How does a binder cover a patch of exposed aromatic side chains when acidic residues lie right beside them? Such a site asks for nonpolar packing and polar partners within the same small area. Here it belongs to a nucleotidyltransferase from the Patescibacteria group, and the binder is a nanobody.

Target sequence: MGMKPDELKKYKAKIKPIAKRMGVKYLAVFGSFARGEAKKKSDVDILVDFEKQVTFDGYFDLEFALEDVFERKVDLITREGLSKYVKPLIQKDLRVMYGVSR

Starting nanobody: QVQLQESGGGLVQAGGSLRLSCAASGRTDSLKLVGWFRQAPGKEREFVATIRLNVGLTYYTDSVKGRFTISRDNAKNTVYLQMNSLKPDDTAVYYCAAIERPRYGFKEAGAYDYWGQGTQVTVSS

Predicted starting complex, target first:
């Protein structure tokens, strides 16, 4: 059911320096990966907030760095990018990897 | 299956403006990037601009910065290319293209999964 504590700790440790370098305020996984229902090839759904407006290259660089951490494709999205239908579903799935959602 | 359809091309004098539209239909919820390429006679298809649909971030080739603006209307599944201060060198067939998974190679035509049929833009002196 979801990530084991040791795996979560390892992901958080890898994400911390990336998040600091790339101006991330908050980063959390959600969806099947967060619920522990992900298959070997399942994408990782990631919600991100940035400290300041991100550039096109910066957003892409973060996606690629996170793909290296999770060793699979990631779906990176901001709060503005979430549909009104998805927002209520992810609230209970969120697994915080970096920062505070305030 | 995604279909892309361009519109808005035509003949315009140098200094003029045109707005191209790219309407997407089918399973459009899978698309992450939509962009524009152009191809002048005897030349390879070249990258013009792209937009990330979910966040609205844009990227432009240097020759169009400040003159062209890419934008999106997600409710209509449509991407626009507003082309201002047009020059004869902008004459080309303009193609809309889309990617489901963003890649560093987004400036290369080979990275795009879906393509429109193209719309002719002709800029006269």
């Amino acid at each position: 059911m979801g990530m084991k504590p040791d795996e979560l700790k390892k992901y958080k440790a890898k994400i911390k320096p990336i998040a600091k370098r790339m101006g991330v305020k908050y980063l959390a996984v959600f969806g099947s990966f967060a619920r522990g229902e992900a298959k070997k090839k399942s994408d990782v759904d990631i919600l991100v907030d940035f400290e300041k407006q991100v550039t096109f290259d910066g957003y892409f660089d973060l996606e690629f760095a996170l793909e290296d951490v999770f060793e699979r494709k990631v779906d990176l999205i901001t709060r503005e990018g979430l549909s009104k239908y998805v927002k209520p579903l992810i609230q209970k799935d969120l697994r915080v990897m970096y920062g505070v959602s305030r | 299956q995604v279909q892309l359809q361009e519109s808005g091309g035509g003949l315009v004098q140098a200094g003029g403006s045109l707005r191209l539209s790219c309407a997407a239909s089918g399973r459009t919820d899978s698309l992450k990037l939509v962009g524009w390429f152009r191809q002048a006679p005897g030349k390879e298809r070249e990258f013009v601009a792209t937009i990330r649909l979910n966040v609205g971030l844009t990227y432009y080739t240097d020759s169009v910065k400040g003159r062209f603006t890419i934008s999106r209307d997600n409710a209509k599944n449509t991407v626009y290319l507003q082309m201002n201060s047009l020059k004869p060198d902008d004459t080309a067939v303009y193609y809309c293209a889309a990617i489901e998974r963003p890649r560093y190679g987004f400036k290369e035509a080979g990275a795009y999964d879906y393509w429109g049929q193209g719309t002719q833009v002709t800029v006269s002196s």

Residues are numbered sequentially along each chain, not by an antibody scheme. All structures and binding effects here are computed, and none has been measured. Each mutant is compared with its parent, the best design so far.

## Position 55

The nanobody's V55, in CDR2, packs against target Y59 and T78. What does V55F do?

The modelled interface deteriorates sharply, and no reliable binding pose emerges. A phenyl ring is probably too large for the space valine occupies. The starting design remains the parent.

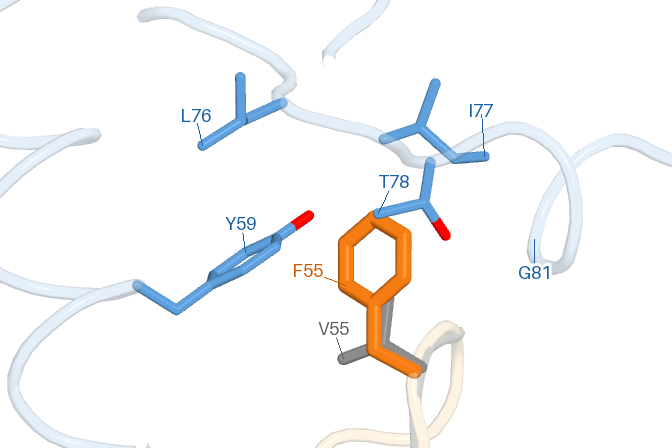
V55F laid onto the parent's pose near target Y59, L76, I77 and T78, with the old side chain gray, the new one orange and target residues blue. These views use one predicted model apiece and draw its polar contacts as dashes; some don't hold up in repeat predictions, and the text doesn't count them.

## Positions 99, 104 and 106

In CDR3, I99 makes no lasting target contact, Y104 lies on target F60 and F64 and hydrogen-bonds to D61, and F106 touches target F56. How do I99V, Y104R and F106Y fare together?

They are predicted to improve binding, and this mutant becomes the parent. R104 forms a salt bridge with target D61 and still touches F64. Y106 spreads over target F56, D57 and F60, hydrogen-bonding to D57. V99 makes no steady contact, and the nanobody's N54 loses its hydrogen bond to the target L76 backbone. Pairing with the acids while covering the rings plausibly helps, though no single substitution can be credited.

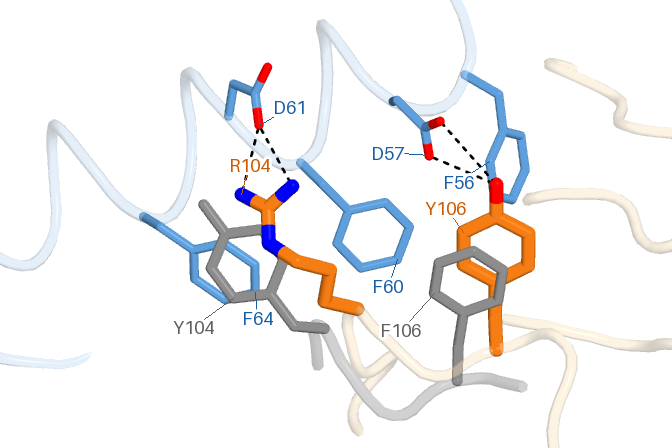
Y104R and F106Y beside target F56, D57, F60, D61 and F64.

## Positions 50, 52 and 106

In CDR2, T50 touches target F56, while R52 lies across target F56, Y59 and F60 and pairs with E63. Y106 holds target F56, D57 and F60. What follows from T50I, R52L and Y106P?

This mutant is a poorer predicted binder. I50 keeps its contact, but L52 gives up target F56 and E63, and P106 touches only F56. The nanobody's K107 picks up target D57 as R104 releases D61. Shorter, nonpolar side chains at 52 and 106 likely sacrifice both coverage and polar bonds.

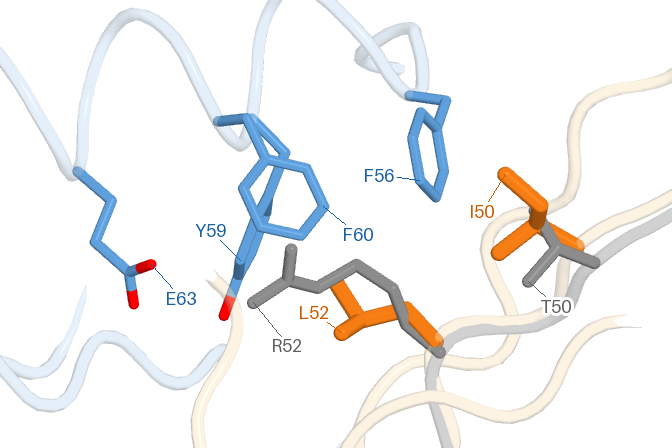
R52L and T50I near target F56, Y59, F60 and E63.

## Position 33

L33, in CDR1, rests on target F56. How does L33P compare?

The modelled interface deteriorates. P33 touches target F60 instead, and the bridge from R104 to target D61 disappears. Proline has less reach and restricts the backbone, so it may reshape the loop.

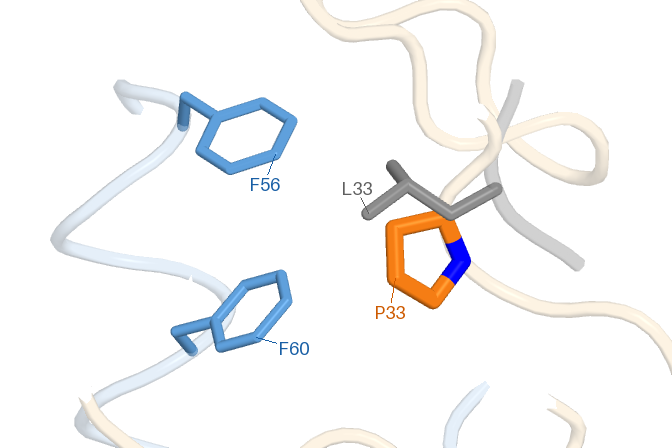
L33P with target F56 and F60.

## Position 111

A111, in CDR3, has no persistent contact with the target. What is the effect of A111G?

Predicted binding is essentially unchanged, so the parent stays. G111 also makes no steady contact, which may explain why the methyl group is dispensable. The nanobody's N54 regains its bond to the target L76 backbone, without evident benefit.

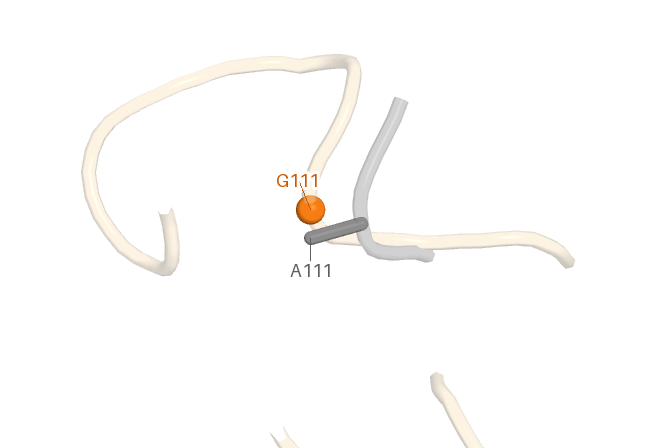
A111G, with no target residue close enough to draw.

## Positions 52, 57 and 101

R52 spans target F56, Y59, F60 and E63, CDR2's L57 packs against target V54 and Y59, and CDR3's R101 pairs with target D43. What happens with R52S, L57F and R101Q?

The combination is predicted to impair binding. S52 retains only target F60, and Q101 merely grazes target D43 and K73. F57 adds target F56, but this apparently cannot offset the lost packing and salt bridges.

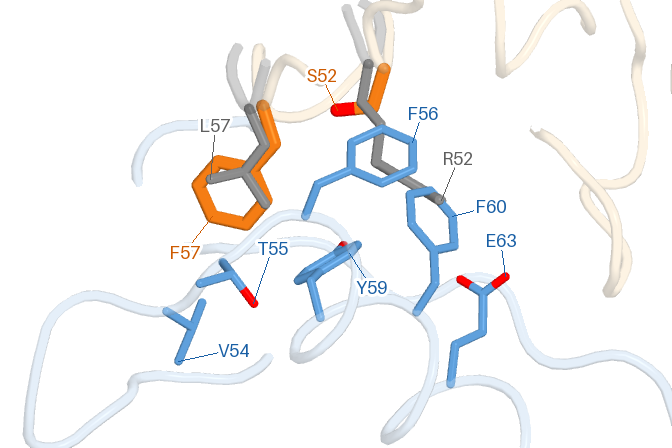
L57F and R52S among target V54, T55, F56, Y59, F60 and E63.

## Positions 50, 55 and 57

T50 meets target F56, V55 meets target Y59 and T78, and L57 meets target V54 and Y59. Where do T50I, V55T and L57F lead?

The result is a poorer predicted binder. I50 stays on target F56 and F57 reaches it, but the nanobody's L33 and R52 both leave that ring. The more polar T55 loses target T78. Crowding around F56 or weaker packing at 55 could be responsible.

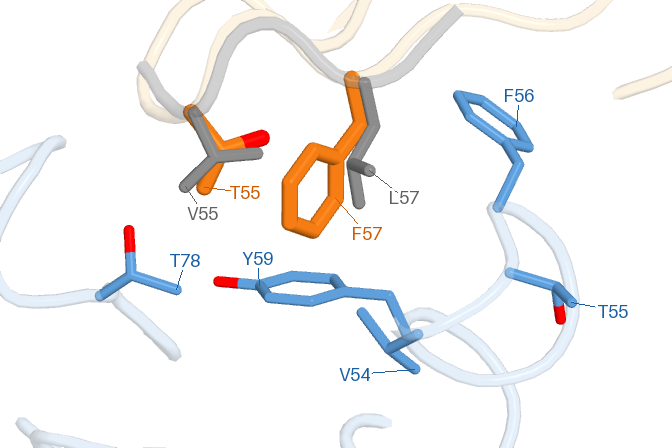
L57F and V55T near target V54, T55, F56, Y59 and T78.

## Positions 32, 55 and 101

CDR1's K32 pairs with target D75, R101 pairs with target D43, and V55 sits against target Y59 and T78. What comes of K32R, V55Y and R101G?

The modelled interface deteriorates severely, leaving no trustworthy pose. The echo of V55F makes the ring at 55 the leading suspect, although the other substitutions may contribute.

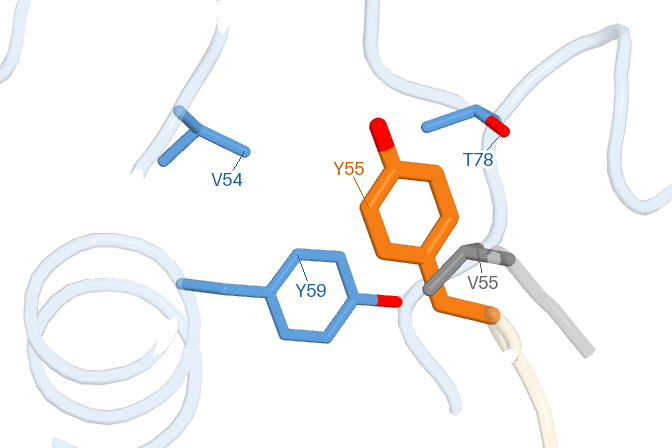
V55Y with target V54, Y59 and T78.

## Positions 32, 33 and 106

K32 pairs with target D75, L33 touches target F56, and Y106 covers target F56 and F60 while bonding to D57. How do K32R, L33P and Y106K perform?

They are predicted to impair binding greatly. R32 keeps target D75, and K106 bridges to target D57 while touching both rings. P33, however, has no steady contact, and R104 loses target D61. L33P is unfavorable alone, and a flexible lysine may replace tyrosine's flat face poorly.

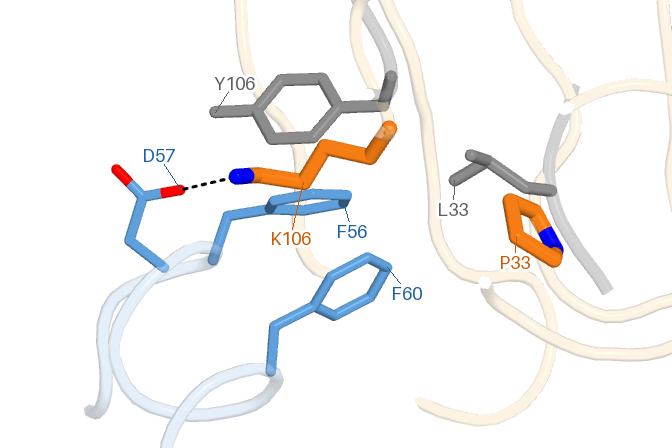
Y106K and L33P beside target F56, D57 and F60.

## Position 104

R104 pairs with target D61 and leans on F64. What does R104K change?

The modelled interface is about as good as before, and the parent is retained. K104 keeps both contacts and adds target F60. Either long, positively charged side chain seems able to serve here.

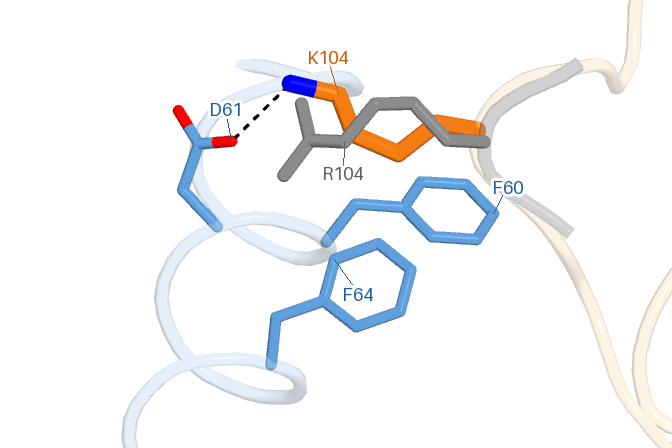
R104K with target F60, D61 and F64.

## Positions 104, 106 and 110

R104 and Y106 engage target D61 and D57 along with the neighboring rings, while CDR3's G110 has no steady contact. What about R104Y, Y106F and G110E?

This mutant is a poorer predicted binder. Y104 touches target F60 and F64 but offers D61 a hydrogen bond in place of a salt bridge. F106 keeps target F56 and F60 but loses D57, and E110 finds no partner. The reversions support the value of the earlier polar gains, though E110 could also matter.

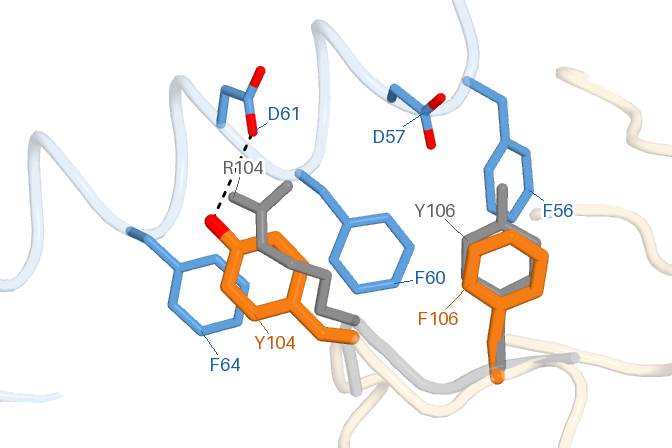
R104Y and Y106F against target F56, D57, F60, D61 and F64.

## A ring at 57

L57 packs against target V54 and Y59. What does L57F do on its own?

Predicted binding holds level, and the parent stays. F57 keeps those contacts and adds target F56. The position evidently has room for a ring, so the earlier losses with L57F probably involve its companion substitutions.

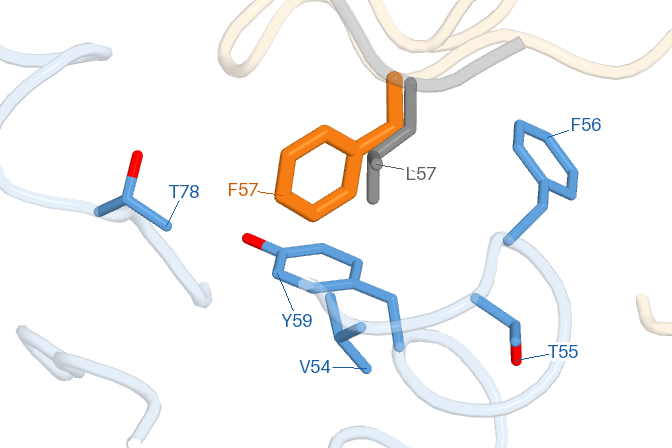
L57F among target V54, T55, F56, Y59 and T78.

## Serine at 57

How does the same leucine, on target V54 and Y59, compare with L57S?

The modelled interface deteriorates markedly. S57 loses both partners and touches only target F56. With leucine and phenylalanine performing alike, this position appears to need hydrophobic bulk.

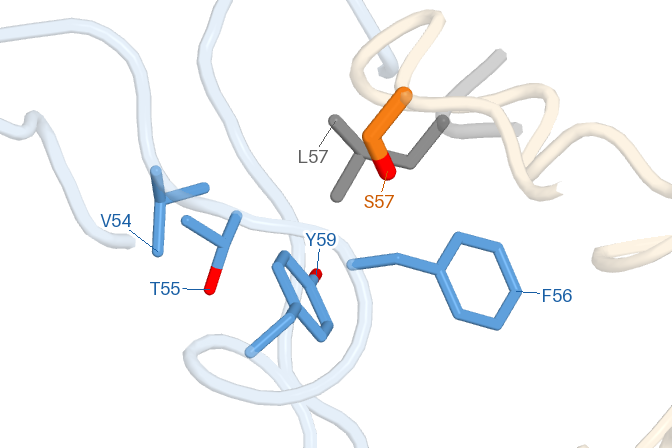
L57S near target V54, T55, F56 and Y59.

## Positions 54, 57 and 106

CDR2's N54 only brushes target Y59, L76, I77 and G81. L57 lies on target V54 and Y59, and Y106 on target F56, D57 and F60. What results from N54Y, L57F and Y106G?

Together they are predicted to impair binding. Y54 just grazes target G81, F57 adds target F56, and G106 has no steady contact. The nanobody's K107 moves onto target F56 and D57, while R52 leaves F56. Since L57F is neutral alone, the missing tyrosine at 106 is a likely cause, though N54Y is not cleared.

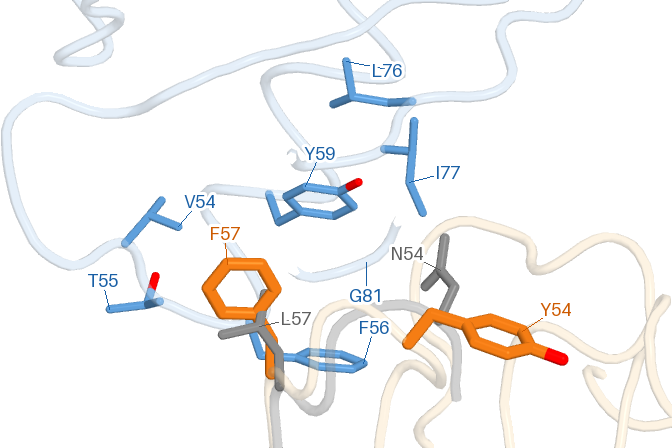
L57F and N54Y with target V54, T55, F56, Y59, L76, I77 and G81.

## Position 52

R52 lies across target F56, Y59 and F60 and forms a salt bridge with E63. What does R52Y bring?

The modelled interface improves, and this mutant becomes the parent. Y52 keeps the aromatic contacts and hydrogen-bonds to target E63, which now also pairs with the nanobody's K32. N54 regains the target L76 backbone, while R104 releases target D61. A rigid ring probably fits the aromatic patch better, with its hydroxyl still serving the acid.

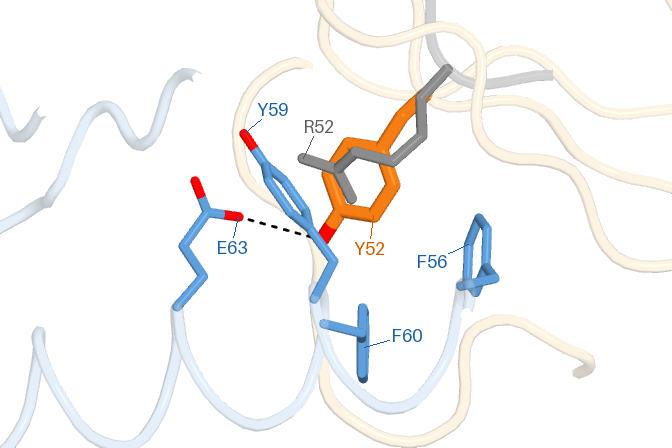
R52Y against target F56, Y59, F60 and E63.

## Position 106

Y106 covers target F56, D57 and F60 and hydrogen-bonds to D57. How does Y106D fare?

It is a poorer predicted binder, so the parent stands. D106 keeps target F60, loses F56 and places a negative charge near target D57. Repulsion and reduced packing likely outweigh a new bridge from the nanobody's K107 to that aspartate.

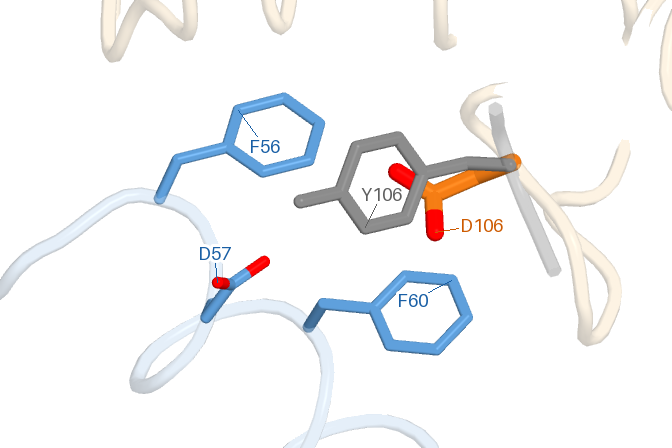
Y106D beside target F56, D57 and F60.

## What the site asks for

The best design carries R52Y, I99V, Y104R and F106Y. It is a far better predicted binder than the start, with a confidently modelled interface.

Final nanobody: QVQLQESGGGLVQAGGSLRLSCAASGRTDSLKLVGWFRQAPGKEREFVATIYLNVGLTYYTDSVKGRFTISRDNAKNTVYLQMNSLKPDDTAVYYCAAVERPRRGYKEAGAYDYWGQGTQVTVSS

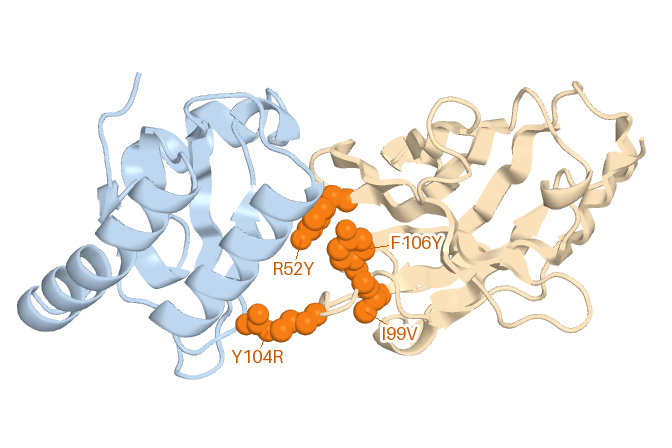
The final complex, with the target pale blue, the nanobody pale orange and side chains that differ from the start as orange spheres.

The predictions favor covering target F56, Y59, F60 and F64 while giving the neighboring acids polar partners. Tyrosines at nanobody positions 52 and 106 do both, bonding to target E63 and D57. Position 104 suits arginine or lysine, and in the final model R104 touches target F64 and pairs with D68. The nanobody's K32 pairs with target E63 and D75. The models also favor a compact valine at nanobody position 55, leucine or phenylalanine at 57, and leucine at 33.

They argue against rings at 55, proline at 33, serine at 57 and a negative charge at 106. Shortening 52 or 106 also looks unfavorable, although most of that evidence comes from combined substitutions.